The starting design was a 120-residue nanobody set against bacterial holo-[acyl-carrier-protein] synthase, with all three CDRs gathered around a short, largely helical stretch of the enzyme. Structures and binding effects alike were computed, not measured.

Target sequence: MRIGCDIVQVSKFEEKIHCKEYLLVRIFTEHELASSYSSASLAGRFALKEAVMKALGISAGNWLTIEVVNKPNGKPYCKFLSQEIQHSILGQDVSISHDGDYAMAVSTFILKESYDSQ

Starting nanobody, numbered sequentially along the chain: QVQLVETGGGLVQAGGSLRLSCAASGNLSGINVMGWFRQAPGKQRELVAAIRNNGSTYYADSVKGRFTISRDNTKGSVYLQMNSLKPEDTAVYYCAAIDSDYSAKDTVYWGRGTQVTVSS

Structure prediction before any mutation:
């Protein structure tokens, strides 16, 4: 089982995006940007991508390899562009929480042991 | 260490077209987004269009349906096809390349810019 978490200060995230508009394109997929999320919601989804990267050992800066989508009940769920990663996942559970000026995300994964390590 | 050179600007009548080119050279291994910004006199520089390494694109609302960004991965070139040009599109257009290192600080490489003037 793999676990990762991250916390993001919403106001600092919002300021950075406002000053550096290109970060939206660097962090979020075309589909995520088309979904009309508030900037606070985008901060939480950024925190979730960071949490996932920690859990799965995905190198820093590779936010676009992860796409956060909503299940019909509104719960977040991560899709992966790498089929190797996607097929290695037996289970995932993720959550985003907001309190005050902070967003926190947690991710857990159960992986197949079928990885070729050699 | 990234160098960007824009070409293709000029004077064009409203309704006309221009194609901007950006030649990129140097170490591109950390670049995952390239794009075009513009700055009209007395206004802030604004993002016009961007293209990600996977080919997906972004457009500002003011240019959707009129402008098309594309990339030639073999040459390291980025293009902006500008159709149905309006006087409001008059600006200096800058090519930009964005380094993927988010953790310390972002590095944005800028070209020198090319003037686009749309006359009525």
């Amino acid at each position: 089982m793999r676990i990762g978490c991250d916390i993001v200060q919403v106001s600092k995230f919002e300021e950075k995006i406002h000053c550096k508009e290109y970060l939206l394109v660097r962090i979020f997929t075309e589909h995520e940007l088309a979904s009309s999320y508030s900037s606070a919601s985008l901060a939480g989804r950024f925190a979730l991508k960071e949490a996932v990267m920690k859990a799965l050992g995905i190198s820093a800066g590779n936010w676009l390899t992860i796409e956060v989508v909503n299940k019909p009940n509104g719960k977040p769920y991560c899709k992966f562009l790498s089929q190797e990663i996607q097929h290695s996942i037996l289970g995932q559970d993720v959550s985003i929480s907001h309190d005050g000026d902070y967003a926190m995300a947690v991710s857990t994964f159960i992986l197949k042991e079928s990885y070729d390590s050699q | 260490q990234v160098q960007l050179v824009e070409t293709g600007g000029g004077l064009v009548q409203a309704g006309g077209s221009l194609r901007l080119s950006c030649a990129a050279s140097g170490n591109l291994s950390g670049i995952n987004v390239m794009g075009w910004f513009r700055q009209a006199p007395g206004k802030q520089r604004e993002l016009v269009a961007a293209i990600r390494n996977n080919g997906s694109t972004y457009y500002a609302d003011s240019v959707k349906g009129r402008f098309t960004i594309s990339r030639d991965n073999t040459k390291g070139s980025v293009y902006l096809q500008m159709n149905s040009l309006k006087p409001e599109d008059t600006a200096v257009y800058y090519c930009a390349a964005i380094d993927s290192d988010y953790s310390a600080k972002d590095t944005v490489y800028w070209g020198r810019g090319t003037q686009v003037t749309v006359s009525s």

The binder's V33 in CDR1 and A50, R52 and Y58 in CDR2 surrounded the target's V25, and R52 also hydrogen-bonded to the target backbone at V25 and F28. In CDR3, I98, D106 and V108 lay against the target's Y22. The target's R26 formed a salt bridge with D106 and hydrogen bonds with the backbone of D99 and S100, while the binder's Y102 reached a mostly hydrophobic patch nearby.

Y58->R — predicted call: worse. The CDR2 tyrosine had rested on the target's V25, and with arginine the nanobody could not be placed reliably. A flexible, charged side chain was probably a poor substitute for a flat ring over that nonpolar residue.

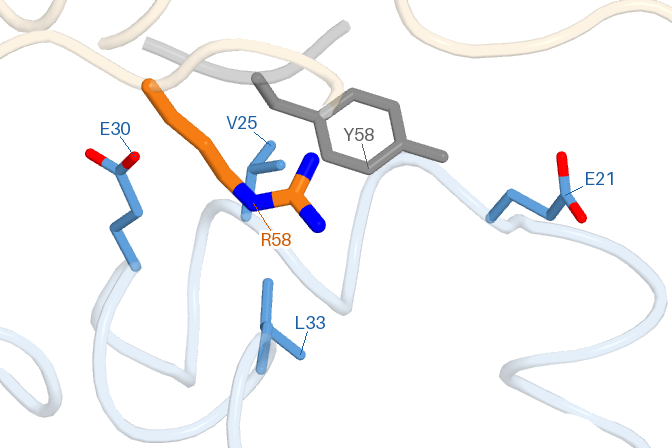
Y58->R near the target's E21, V25, E30 and L33, with the old side chain gray, the new one orange and target residues blue. Throughout, dashed lines are the polar contacts of just the one model drawn; some don't hold up in repeat predictions, and the text doesn't count them.

Per the model, Y102->L probably left recognition of the target intact. In CDR3, tyrosine had touched the target's K16, L23, I27, F46 and W63, whereas leucine kept only W63. The ring's broad contact apparently contributed little, and the starting design remained the best so far.

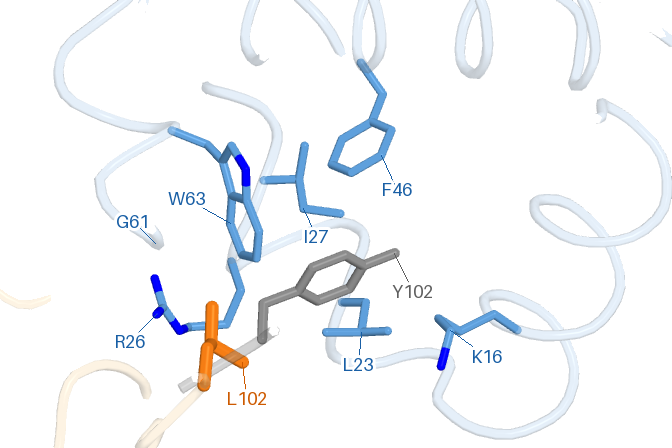
Y102->L with the target's K16, L23, I27, F46 and W63.

For the A50->E variant, the predicted strength of binding shrank. The small CDR2 alanine had sat directly against the target's V25, and the variant had no dependable binding mode. Glutamate likely crowded this spot and brought a charge where water could not easily reach it.

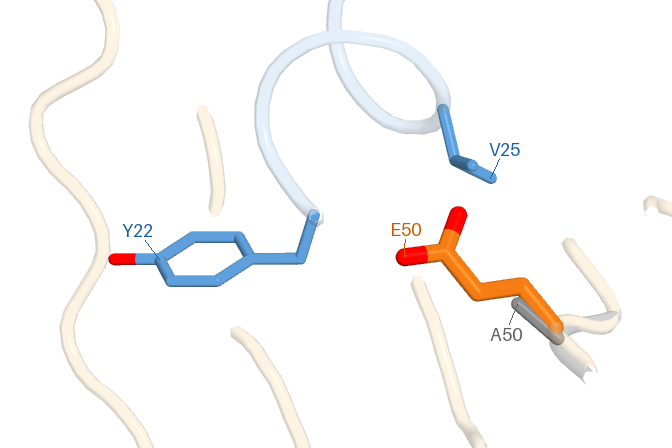
A50->E overlaid on the earlier pose, beside the target's Y22 and V25.

The I98->Q variant was expected to bind the target worse. Isoleucine in CDR3 had nestled against the target's Y22 and R26, but with glutamine the placement became uncertain. A polar amide plausibly suited the tyrosine ring and the arginine's hydrocarbon stem less well.

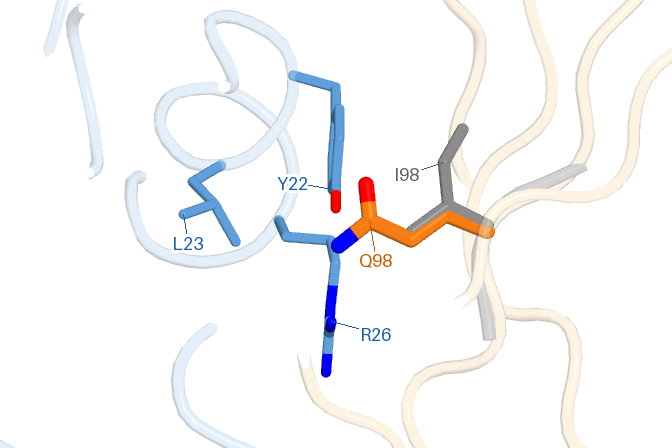
I98->Q overlaid on the earlier pose, with the target's Y22, L23 and R26.

D106->L — predicted call: worse. This CDR3 aspartate had hydrogen-bonded to the target's Y22 and paired with the charge of R26. Leucine could do neither, which may be why no convincing complex emerged.

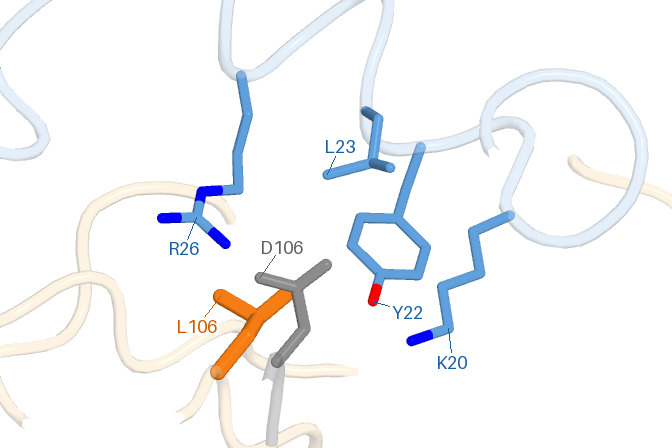
D106->L overlaid on the earlier pose, near the target's Y22 and R26.

Per the model, S56->K probably impaired recognition of the target. The CDR2 serine had only grazed the target's E30. Lysine might in principle have paired with that acid, yet the binding mode became unclear, and so faint an original contact did not explain the loss.

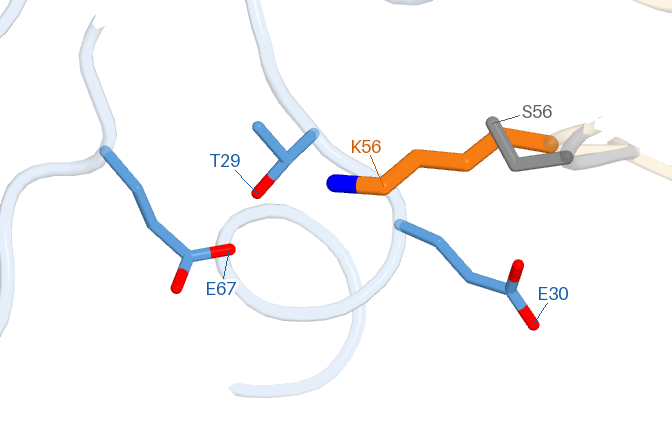
S56->K overlaid on the earlier pose, with the target's T29, E30 and E67.

For the K105->E variant, the predicted strength of binding grew. Neither residue at this CDR3 position held a lasting contact with the target, although the binder's Y102 now touched the target's N62. The charge reversal may have acted indirectly, through loop shape or a better match to the target's nearby positive charges. This became the best design so far.

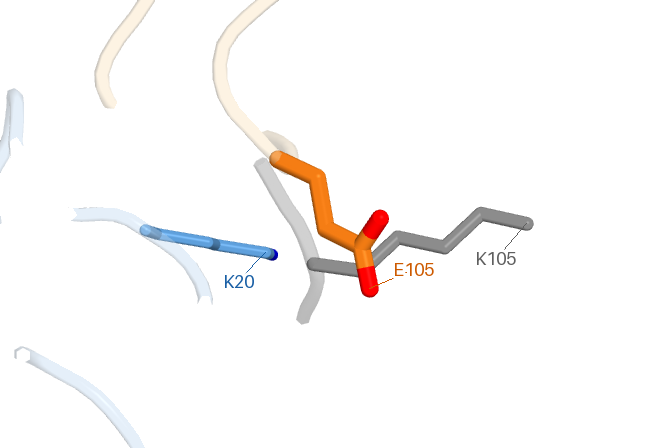
K105->E and the target's K20.

With Y58->L, the nanobody was expected to bind far worse. In the best design so far, the tyrosine spanned the target's V25 and L33, and replacing it left no trustworthy pose. Since both arginine and leucine had fared poorly, the position seemed to need the ring's shape and reach, beyond hydrophobicity alone.

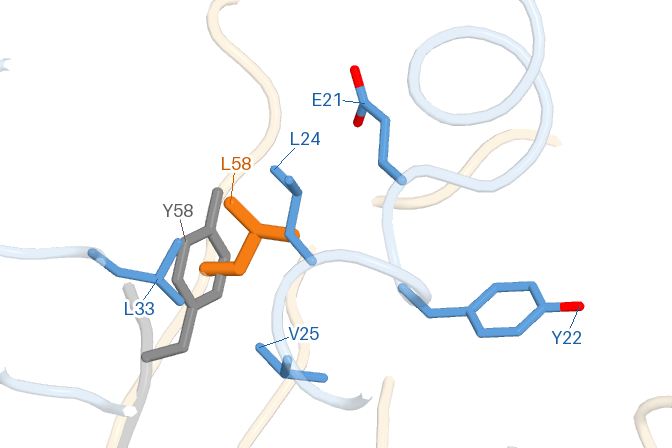
Y58->L near the target's V25 and L33.

Y102->K — predicted call: better. By this stage the tyrosine lay along the target's A60, G61 and N62, while lysine merely brushed S59 and A60. The contacts did not account for the gain, though a charged side chain may have been more comfortable at an exposed edge. The mutation was carried forward with K105->E.

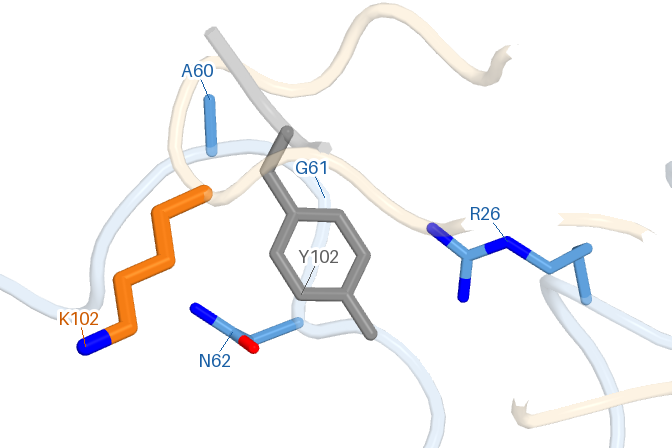
Y102->K with the target's R26, A60, G61 and N62.

Per the model, I98->L probably impaired recognition severely. Isoleucine had still been lodged against the target's Y22 and R26, and its isomer gave no well-defined complex. Together with the glutamine result, this suggested a need for isoleucine's particular shape, which branches close to the backbone.

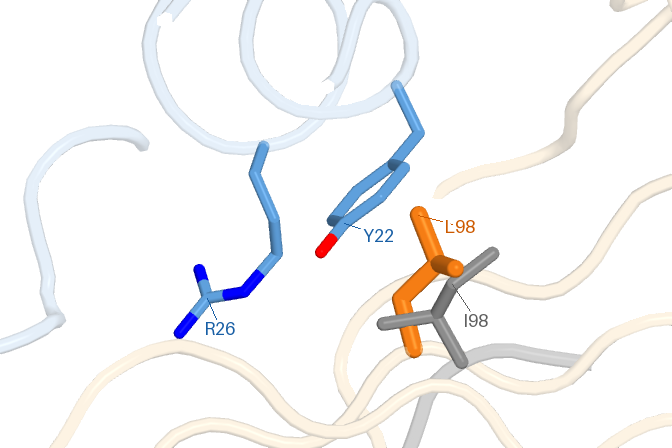
I98->L beside the target's Y22 and R26.

For the variant combining S56->T and D106->N, the predicted strength of binding shrank sharply. S56 had leaned on the target's E30, and D106 had touched Y22 and formed the salt bridge with R26. The variant could not be positioned with any certainty. Losing the negative charge would fit the earlier leucine result, but the threonine could also have been responsible.

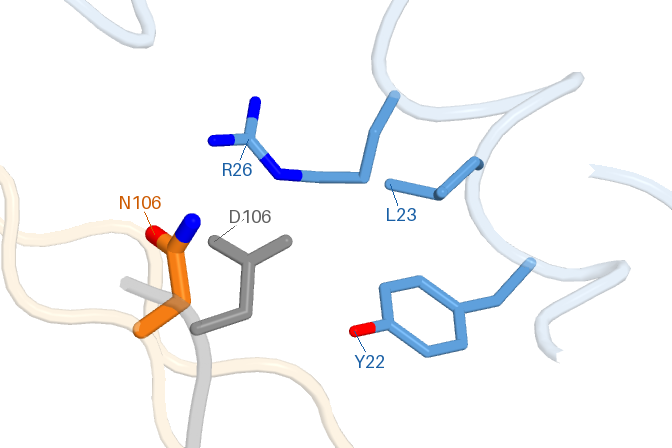
D106->N overlaid on the earlier pose, with the target's Y22, L23 and R26.

The T57->H variant was expected to bind about the same. This CDR2 position hydrogen-bonded to the target's E30 through its backbone, and histidine preserved that bond, which probably explains the tolerance. The best design so far kept threonine.

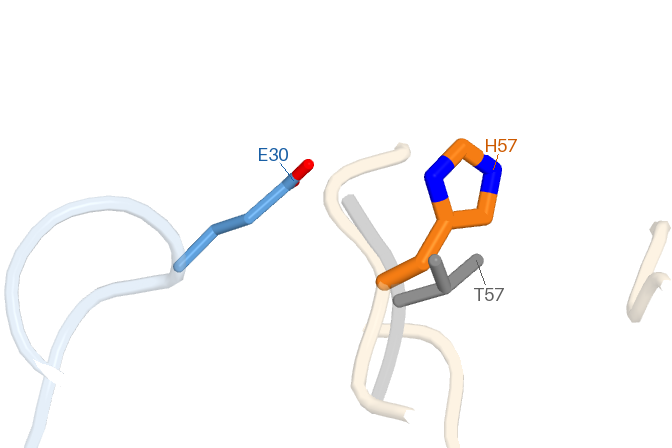
T57->H and the target's E30.

T57->I with S100->E — predicted call: far worse. T57 had supplied the backbone bond to the target's E30, while S100 in CDR3 had by now only a light contact with R26. No reliable arrangement was found for the variant. An acid near R26 was evidently no guarantee of a gain, though the damage could not be assigned to either mutation.

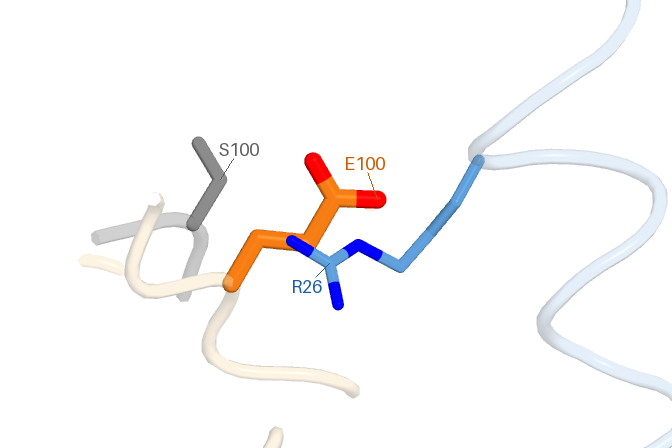
S100->E and the target's R26.

Per the model, R52->Y probably enhanced recognition greatly. The CDR2 arginine had touched the target's V25 and T29 and hydrogen-bonded to the backbone of V25 and F28. Tyrosine kept the F28 bond and spread across V25, F28, T29 and E30. Its rigid ring likely covered this surface better while still offering a polar tip to the backbone. Elsewhere, the binder's framework F37 met the target's Y22, while L47's side-chain contact with the target's E21 and T57's bond to E30 were lost. This became the best design so far.

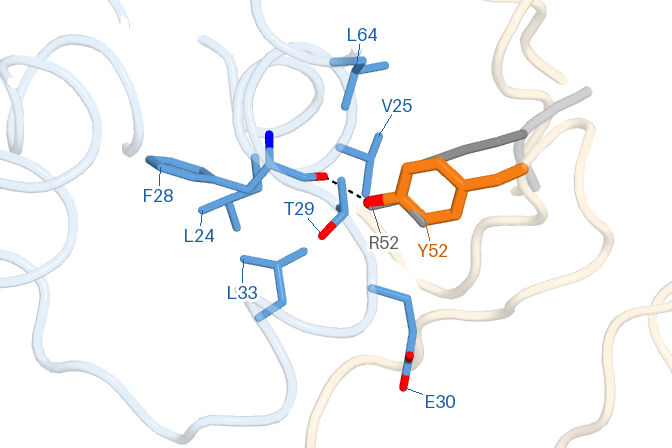
R52->Y among the target's V25, F28, T29 and E30.

For the variant combining S56->G and A104->L, the predicted strength of binding grew. Glycine retained little of serine's contact with the target's E30, but the binder's N54 gained a hydrogen bond to that residue. In CDR3, A104 had made no persistent contact, whereas leucine reached the target's W63 and bonded to Y22 through its backbone. The binder's T107 also settled against Y22, although its E46 came close to the like-charged E21 of the target. Added nonpolar contact and a more pliable CDR2 were both plausible causes, and neither mutation was tested alone. Both were kept.

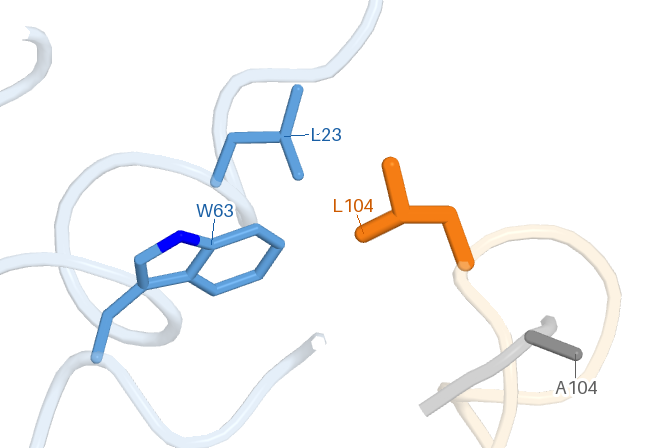
A104->L near the target's L23 and W63, with the previous binder overlaid on the new pose.

The V108->A variant was expected to bind worse. Alanine at this CDR3 position still touched the target's Y22, but the binder's T107 lost a hydrogen bond to R26. The binder's L47, Y52 and I98 gained contacts with the target's E21, L64 and Y22, respectively, and the close approach of E46 to E21 disappeared, yet these changes did not compensate. Valine's extra bulk may have helped hold the loop in place.

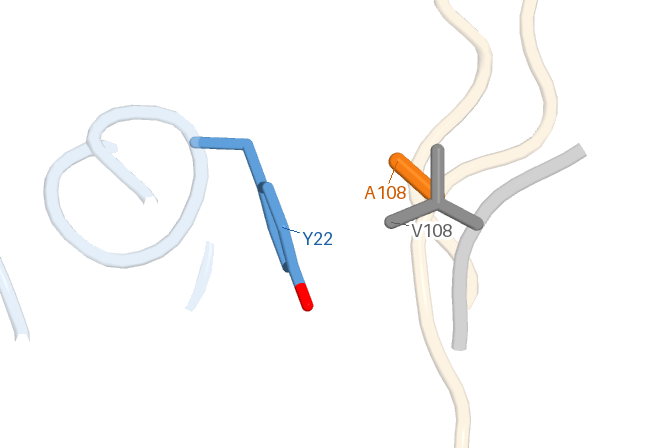
V108->A beside the target's Y22.

The best design overall therefore carried R52->Y, S56->G, Y102->K, A104->L and K105->E. It was predicted to bind far better than the start, with a confidently modelled interface.

Final sequence: QVQLVETGGGLVQAGGSLRLSCAASGNLSGINVMGWFRQAPGKQRELVAAIYNNGGTYYADSVKGRFTISRDNTKGSVYLQMNSLKPEDTAVYYCAAIDSDKSLEDTVYWGRGTQVTVSS

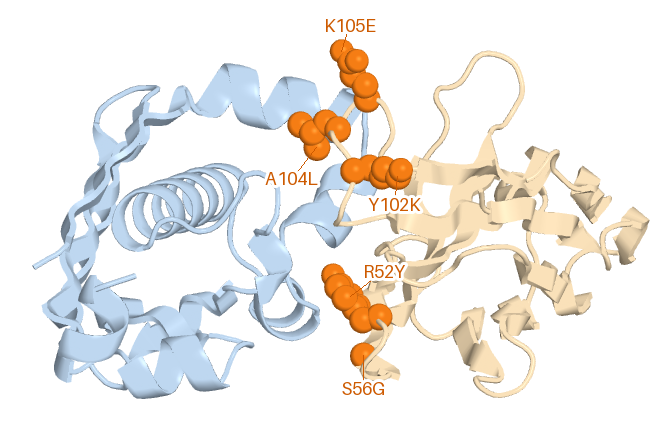
The final complex, with the target pale blue, the binder pale orange and the side chains that differ from the start as orange spheres.

For this target, the predictions favored close, shape-matched coverage of its Y22, V25 and R26. Around V25, that meant tyrosines at binder positions 52 and 58, which extended the interface to the target's F28, T29, E30 and L33, with a small alanine at 50 and the untested V33 alongside. Around Y22 and R26, they favored isoleucine at 98 and valine at 108, accompanied by F37, T107 and backbone hydrogen bonds from CDR3. Aspartate at 106 looked worth keeping, although its salt bridge was no longer evident in the final complex. Leucine at 104, reaching the target's W63, was supported only as a pair with glycine at 56. Lysine at 102 and glutamate at 105 were each favored without a clear side-chain partner.

The predictions argued against putting charged or polar side chains into the nonpolar contacts at binder positions 50, 58 and 98, treating leucine as a stand-in at 58 or 98, trimming 108, or adding a charge merely because an opposite one lay nearby, as with lysine at 56.